# Substitutions in a nanobody directed at a DUF2200 domain-containing protein

The nanobody covers a largely helical surface of a DUF2200 domain-containing protein, where hydrophobic and aromatic side chains lie among lysines, aspartates and a few loop residues. All structures and changes in binding described here are computed predictions rather than measurements.

Target sequence: MNTTPKHDEQMAKLTFASVYPHYVTKIEKKGRTKDELHQVIEWLTGFDENKLQELINDKVTFKTFFEKATLNSNAHLIKGVICGYRIEDIQTPLTQQVRYLDKVVDELAKGKKMEKILRSE

Starting nanobody sequence: EVQLVESGGGVVQPGRSLRLSCAASGFAFSSYNMHWVRQAPGKGLEWIGNIETGGETNYNPSLKSLVTISRDDSTNTLYLQMNSLRAEDTAIYYCARGPGDLISFDYWGKGTLVTVSS

In silico complex, binder last:
Amino acid sequence: MNTTPKHDEQMAKLTFASVYPHYVTKIEKKGRTKDELHQVIEWLTGFDENKLQELINDKVTFKTFFEKATLNSNAHLIKGVICGYRIEDIQTPLTQQVRYLDKVVDELAKGKKMEKILRSE
Amino acid sequence: EVQLVESGGGVVQPGRSLRLSCAASGFAFSSYNMHWVRQAPGKGLEWIGNIETGGETNYNPSLKSLVTISRDDSTNTLYLQMNSLRAEDTAIYYCARGPGDLISFDYWGKGTLVTVSS
């Protein structure tokens, strides 16, 4: 099942910098740390700390964010349902990538062990 | 069918206040976190904040002093109060529905245009 074209277009235009503080708040309320959040984002995207900070400062859209990423080769192991859709069945690549990010942040907030979040071969 | 309809936009002078409404239908409004986002001309979409079930609010820190989000579950209406508006607040304002804490929004409104101009 596909998301709507309008939904995919709006998701692509959402800025990472505007969402980032919400992610920080979400995981800190659950006793996780900003460093752990960065580890998860960096694992998924291939960014180092300097690149991640640059993208936040530049207020890039999610489209640009993932265009610059080298998606972790194990990202396809991120599965499950978000907003009524199986992540693994999403046909729009960018929407799927955003759902990967949202899923791993949710796992961090729910107390999942870091070694389980950072999928390994 | 899930519908979100924003209203209250228009032309307003700098320094003035404006309240936007989002009328929700087709779902159990009180069971969803609700969000506001905006898009200024030539810019990406900017998350403004949310209001959770039960009324807790979270805001984009760059906008926190300018906005207040509220909800009225008895009328299925989401609100955005904006104060001390500036020209840079000119944007299309959208409400969005999110399941739980996620920013993976599943429904968006059509938006309402706010123009801040003297």

Numbering is sequential along each chain and follows no antibody scheme. Initially, the binder's CDR3 loop reaches target residues including Val19, His22, Tyr23, Cys83 and Asp102, CDR2 meets target Lys29, and the framework lies along the target from Gln10 to His22. Each variant is made from, and compared with, the best design so far, called the parent.

## Glu56Asp

Binder Glu56, in CDR2, forms a salt bridge with target Lys29. Its substitution by aspartate is annotated as affinity-neutral in the prediction, and the parent is retained. The shorter side chain makes no persistent target contact, which suggests that this salt bridge contributes little.

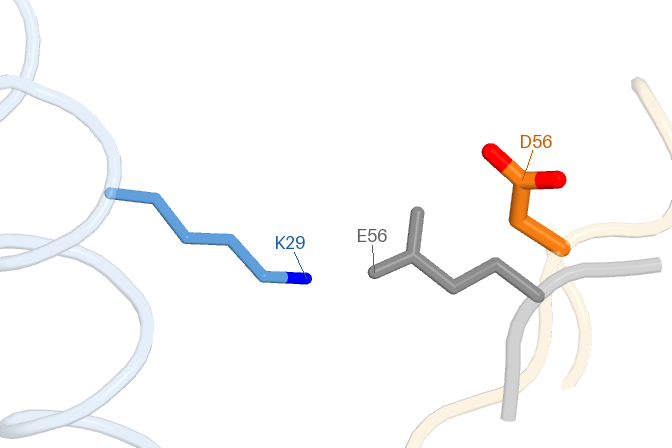
Glu56Asp is shown with target Lys29, with the old side chain in gray, the new one in orange and the target in blue. Only one of the repeated predictions is pictured each time, with dashes for its possible hydrogen bonds; a bond that most other predictions lack is treated as absent in the text.

## Asp101Asn and Phe105Tyr

In CDR3, Asp101 rests against target Lys26 and makes a backbone hydrogen bond to target His22, while Phe105 makes one to target His7. In the computational screen, Asp101Asn with Phe105Tyr is predicted to leave binding about unchanged. Asn101 hydrogen-bonds to Lys26, Tyr105 keeps the His7 bond, and binder Glu52 gains a salt bridge with Lys26. These conservative changes appear tolerated but are not carried forward.

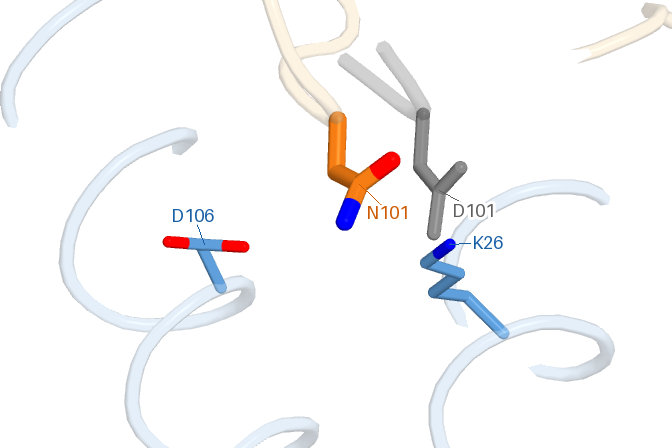
Asp101Asn is shown with target Lys26 and Asp106.

## Ile103Thr

Ile103, in CDR3, packs against target Val19, His22 and Tyr23. Against the parent, the Ile103Thr variant loses on predicted affinity. Threonine retains only Val19 among these partners and adds a backbone hydrogen bond to target Arg99, while some contacts elsewhere lapse. A smaller, more polar residue probably fills this hydrophobic site less well.

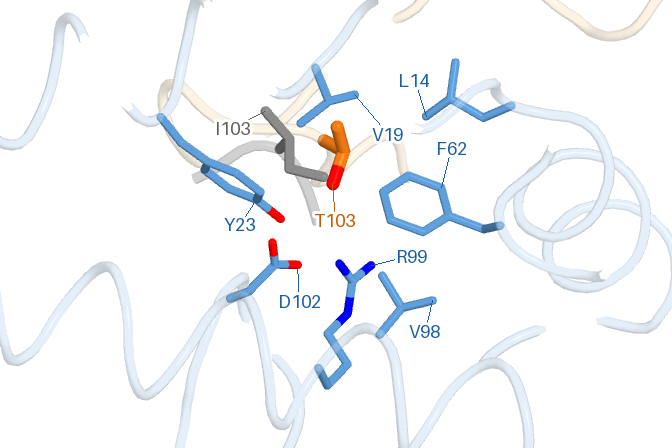
Ile103Thr is shown with target Leu14, Val19, Tyr23, Phe62, Val98, Arg99 and Asp102.

## Asn58Ser

Asn58, in CDR2, hydrogen-bonds to target Lys29. Checked in silico, Asn58Ser looks about equivalent to the parent, which is kept. Serine only grazes target His22 and Lys29, so the original hydrogen bond seems dispensable.

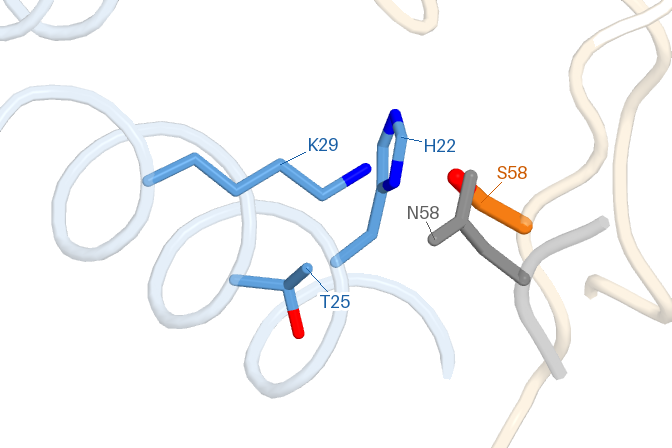
Asn58Ser is shown with target His22, Thr25 and Lys29.

## Ser104Glu

Ser104, in CDR3, hydrogen-bonds to target Arg99 and Asp102 and lies against Arg99. In this binder, Ser104Glu is not expected to alter binding appreciably, and it is not retained. Glutamate gives up those bonds, touches target Cys83 and approaches the like charge of Asp102. New contacts, including a hydrogen bond from binder Trp108 to target Gln10, may compensate.

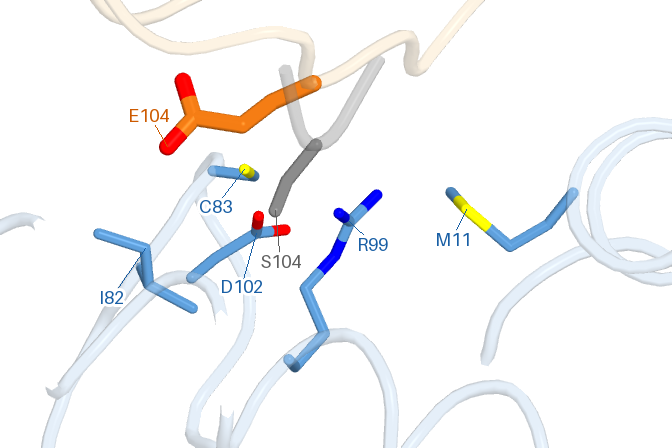
Ser104Glu is shown with target Met11, Ile82, Cys83, Arg99 and Asp102.

## Asp101Gln and Leu102Arg

Binder Asp101 contacts target His22 and Lys26, and its CDR3 neighbor Leu102 lies against target Asp102 and Asp106. Relative to the parent, Asp101Gln with Leu102Arg makes the modelled interaction weaker. Gln101 stays on Lys26 and makes a backbone hydrogen bond to it. Arg102 forms a salt bridge with target Asp106 but also approaches target Lys103 and Lys110. Repulsion from these lysines may outweigh the bridge, although neither substitution is tested alone.

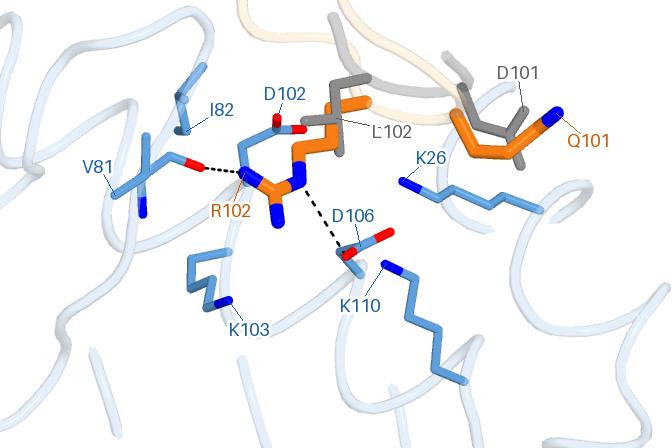
Leu102Arg and Asp101Gln are shown with target Lys26, Ile82, Asp102, Lys103, Asp106 and Lys110.

## Leu102His

Histidine replaces binder Leu102, which rests on target Asp102 and Asp106. The computed annotation is affinity-neutral, and the parent stands. His102 preserves both contacts, reaches target Ile82 and hydrogen-bonds to target Asp102. The new bond may only repay the cost of removing water from a polar ring.

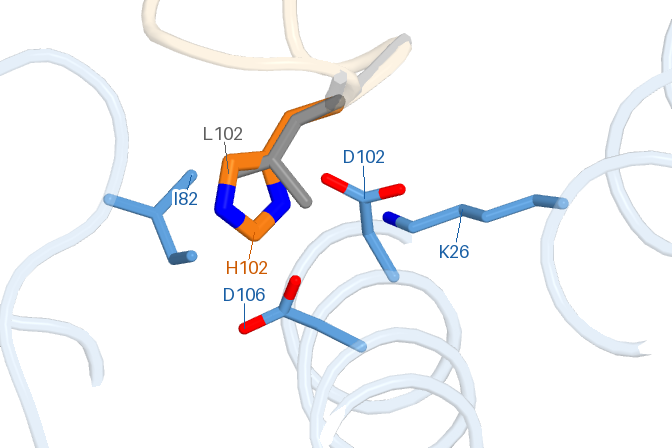
Leu102His is shown with target Lys26, Ile82, Asp102 and Asp106.

## Ser104Asp

Aspartate replaces binder Ser104, the hydrogen-bonding partner of target Arg99 and Asp102. The screen predicts essentially unchanged binding, so serine stays. Asp104 forms a salt bridge with Arg99, hydrogen-bonds to target His7 and touches target Cys83. Nearby CDR3 residues lose some of their original packing, which may cancel these gains.

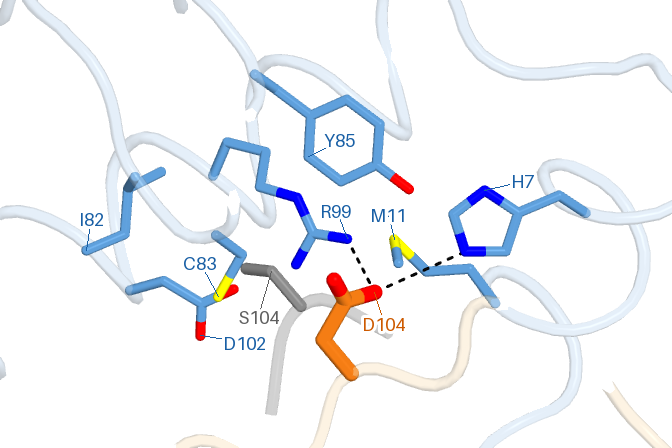
Ser104Asp is shown with target His7, Met11, Cys83, Tyr85, Arg99 and Asp102.

## Ile103Gln

Glutamine takes the place of binder Ile103 against target Val19, His22 and Tyr23. This variant trails the parent in predicted affinity. Gln103 keeps His22 and Tyr23 but trades Val19 for target Lys26, and binder Asp101 loses its contacts with His22 and Lys26. The polar amide is probably a poor match for the nonpolar surface around Val19.

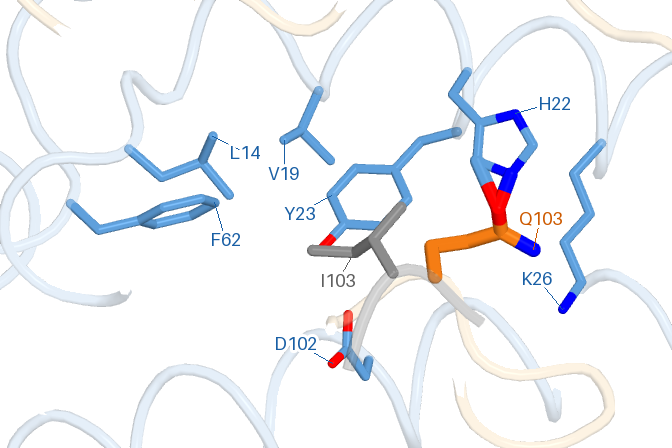
Ile103Gln is shown with target Leu14, Val19, His22, Tyr23, Lys26 and Phe62.

## Phe105Ser

Binder Phe105 engages target His7 through a backbone hydrogen bond. Examined in silico, Phe105Ser looks like a large downgrade. Serine only brushes target Met11, the nanobody shifts on the target, and binder Leu45 loses a hydrogen bond to target Thr15. Since tyrosine is tolerated here alongside Asp101Asn, an aromatic ring may help hold CDR3 in position.

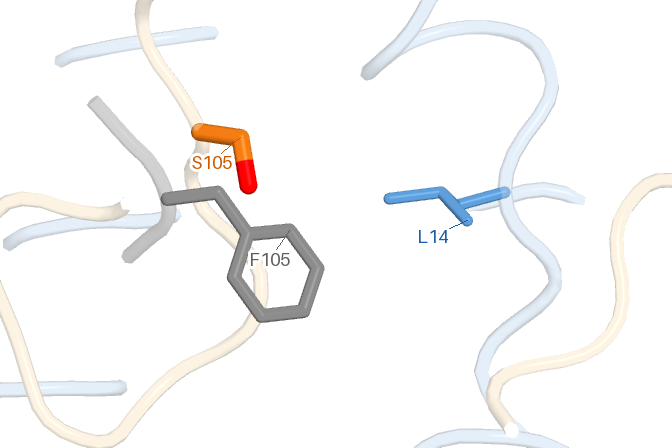
Phe105Ser is shown with target Leu14.

## Ile103Arg

Arginine replaces binder Ile103, which contacts target Val19, His22 and Tyr23. In this binder, the substitution sharply reduces predicted binding. The nanobody cannot be placed reliably on the target, so no new contacts can be assigned. A long, charged side chain is plausibly difficult to bury at this site.

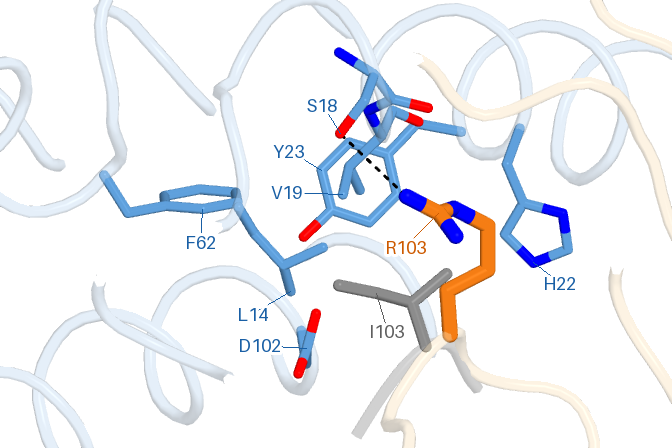
Ile103Arg is shown with target Leu14, Ser18, Val19, His22, Tyr23 and Phe62.

## Ser104Trp

Tryptophan replaces binder Ser104 beside target Arg99 and Asp102. The modelled interaction is neither clearly stronger nor weaker than that of the parent, which is retained. The ring spreads over target Thr3, Met11, Cys83, Tyr85, Thr95 and Arg99, while the serine's hydrogen bonds disappear and neighboring contacts rearrange. The position seems to have room for bulk without rewarding it.

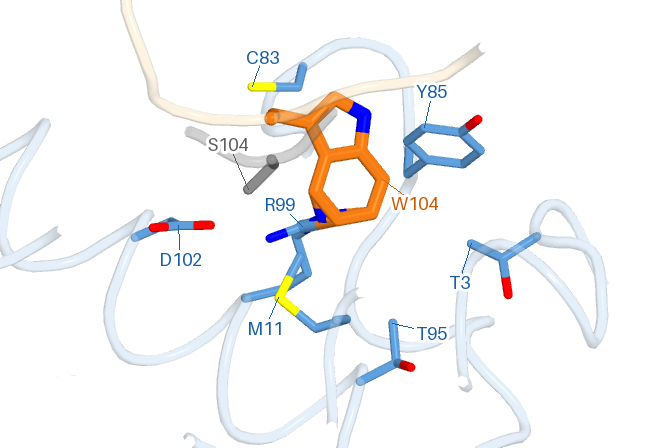
Ser104Trp is shown with target Thr3, Met11, Cys83, Tyr85, Thr95, Arg99 and Asp102.

## Asn58Thr and Ile103Arg

Binder Asn58 hydrogen-bonds to target Lys29, and binder Ile103 sits on target Val19, His22 and Tyr23. The prediction marks Asn58Thr with Ile103Arg as strongly affinity-reducing. No dependable bound arrangement emerges. Ile103Arg alone behaves the same way and could account for the result, leaving the effect of Asn58Thr unknown.

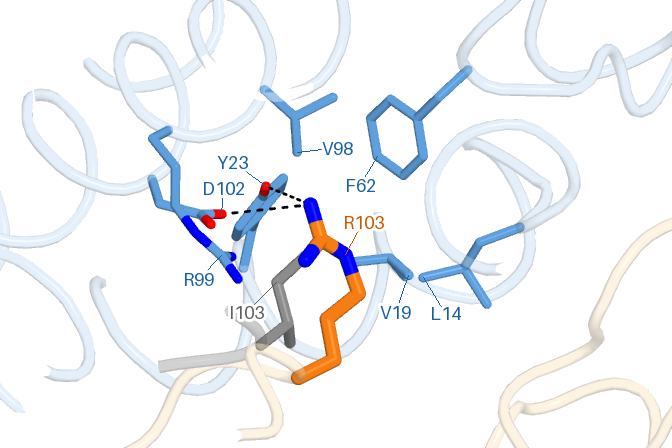
Ile103Arg is shown with target Leu14, Val19, Tyr23, Phe62, Val98, Arg99 and Asp102.

## Ile103Tyr and Asp106Trp

Aromatic residues replace binder Ile103, on target Val19, His22 and Tyr23, and binder Asp106, which touches target Cys83 from CDR3. In the screen, the pair is predicted to weaken binding greatly. The geometry of the complex is too uncertain to interpret. Crowding by one or both rings is possible, but their effects cannot be separated.

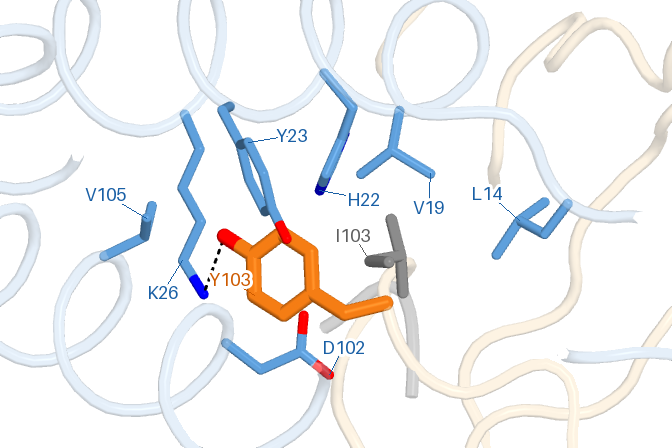
Ile103Tyr is shown with target Leu14, Val19, His22, Tyr23, Lys26, Asp102 and Val105.

## Asp101Glu

Asp101Glu lengthens the binder residue that rests on target Lys26 and makes a backbone hydrogen bond to target His22. Against the parent, this variant wins on predicted affinity and becomes the new parent. Glu101 loses those contacts and lies near the like charge of target Asp106, so its own contacts do not explain the gain. The benefit may be indirect, as binder Leu102 now reaches target Lys26 and Val105, and binder Asn58 reaches His22.

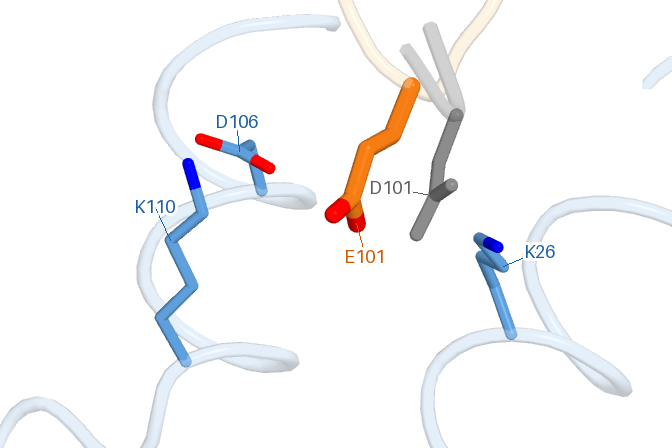
Asp101Glu is shown with target Lys26, Asp106 and Lys110.

## Pro99Gly and Leu102Pro

In the parent carrying Glu101, CDR3 residue Pro99 touches target Cys83, and binder Leu102 contacts target His22, Tyr23, Lys26 and Val105. Checked in silico, Pro99Gly with Leu102Pro looks like an upgrade, and both are carried forward. Gly99 scarcely reaches Cys83, while Pro102 lies against Tyr23 and target Asp102 and makes a backbone hydrogen bond to His22. Binder Ile103 also gains contact with Asp102. Freeing the backbone at one point and restraining it at another may improve the loop's fit, though neither substitution can be credited alone.

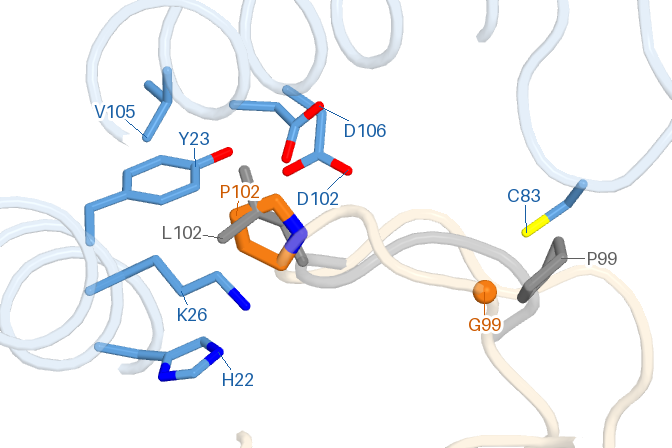
Leu102Pro and Pro99Gly are shown with target His22, Tyr23, Lys26, Cys83, Asp102, Val105 and Asp106.

## Asn58Tyr

In the current parent, binder Asn58 touches target His22 and hydrogen-bonds to target Lys29. In this binder, Asn58Tyr is predicted to boost binding, and the variant becomes the parent. Tyrosine keeps a hydrogen bond to Lys29 and lies along the target helix over His22, Thr25, Lys26 and Lys29. Binder Phe105, Tyr107 and Trp108 also gain contacts near the target's N terminus. Because serine loses the hydrogen bond without evident cost in the starting design, broader packing is the likelier source of the gain.

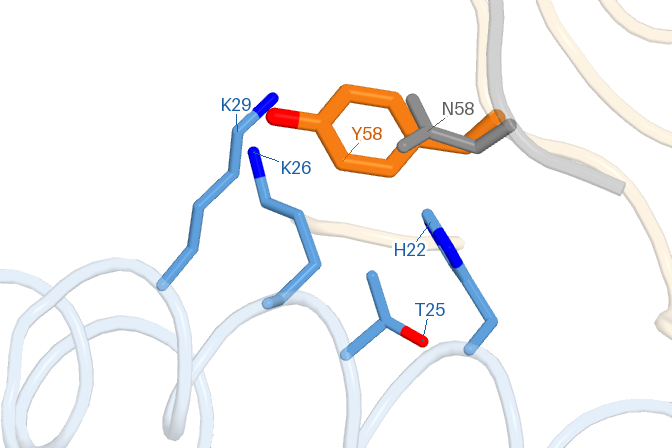
Asn58Tyr is shown with target His22, Thr25, Lys26 and Lys29.

## Asp106Gln

Binder Asp106 rests against target Cys83. Relative to the parent, Asp106Gln makes the computed interaction far weaker, and aspartate is kept. Glutamine hydrogen-bonds to the Cys83 backbone, touches target Tyr85 and makes a backbone hydrogen bond to target His7. However, binder Leu45 loses its hydrogen bonds with target Thr15, and binder Glu46 leaves target Ser18. The local gains may therefore come at the expense of the framework's fit.

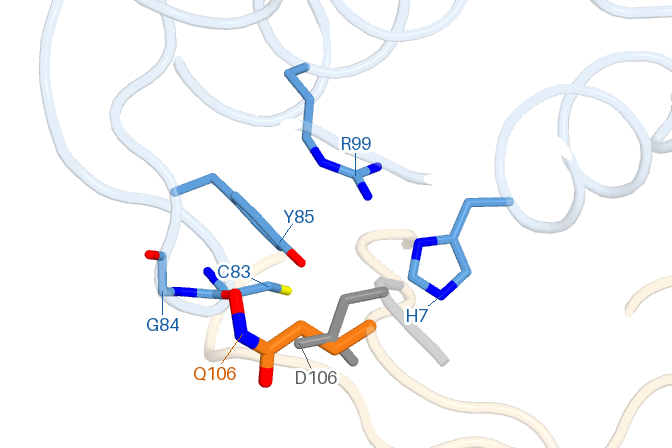
Asp106Gln is shown with target His7, Cys83, Gly84, Tyr85 and Arg99.

## Asn58Tyr, Pro99Gly, Asp101Glu and Leu102Pro combined

The best design carries these four substitutions. It is predicted to bind far better than the starting nanobody, and its interface is modelled with confidence.

Final nanobody sequence: EVQLVESGGGVVQPGRSLRLSCAASGFAFSSYNMHWVRQAPGKGLEWIGNIETGGETYYNPSLKSLVTISRDDSTNTLYLQMNSLRAEDTAIYYCARGGGEPISFDYWGKGTLVTVSS

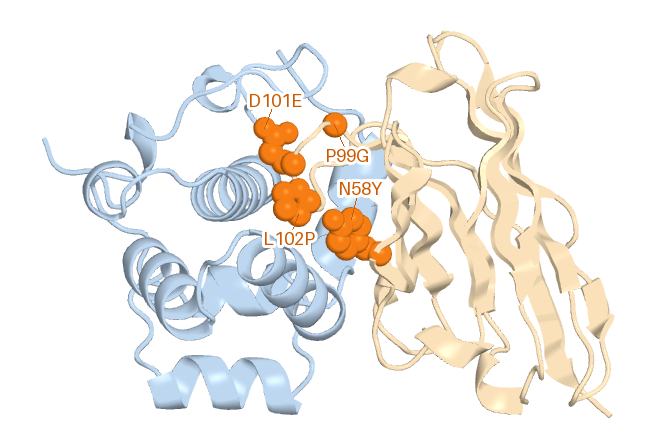
The whole final complex is shown with the target in pale blue, the binder in pale orange and the side chains that differ from the start as orange spheres.

## What the predictions favor against this target

The predictions favor a compact hydrophobic residue at binder position 103, where isoleucine ends up against target Val19, Tyr23, Phe62 and Asp102. They also favor an aromatic residue at binder position 105 and tyrosine at 58, covering the target helix from His22 to Lys29. CDR3 fares best with Glu101 and the Gly99 and Pro102 pair, possibly through loop shape, and with its own Asp106 retained. Framework Leu45, Trp47 and Trp108 extend the interface, with Leu45 pairing backbone to backbone with target Lys13 and Thr15.

Binder position 104 accepts acidic or bulky residues, and position 56 a shorter acid, without predicted benefit. The predictions disfavor polar or charged residues at 103, serine at 105 and glutamine at 106, as well as the combinations of Gln101 with Arg102 and Tyr103 with Trp106. An added hydrogen bond or salt bridge is not enough to improve predicted binding, and is best weighed against any loss of CDR3 packing or framework contact.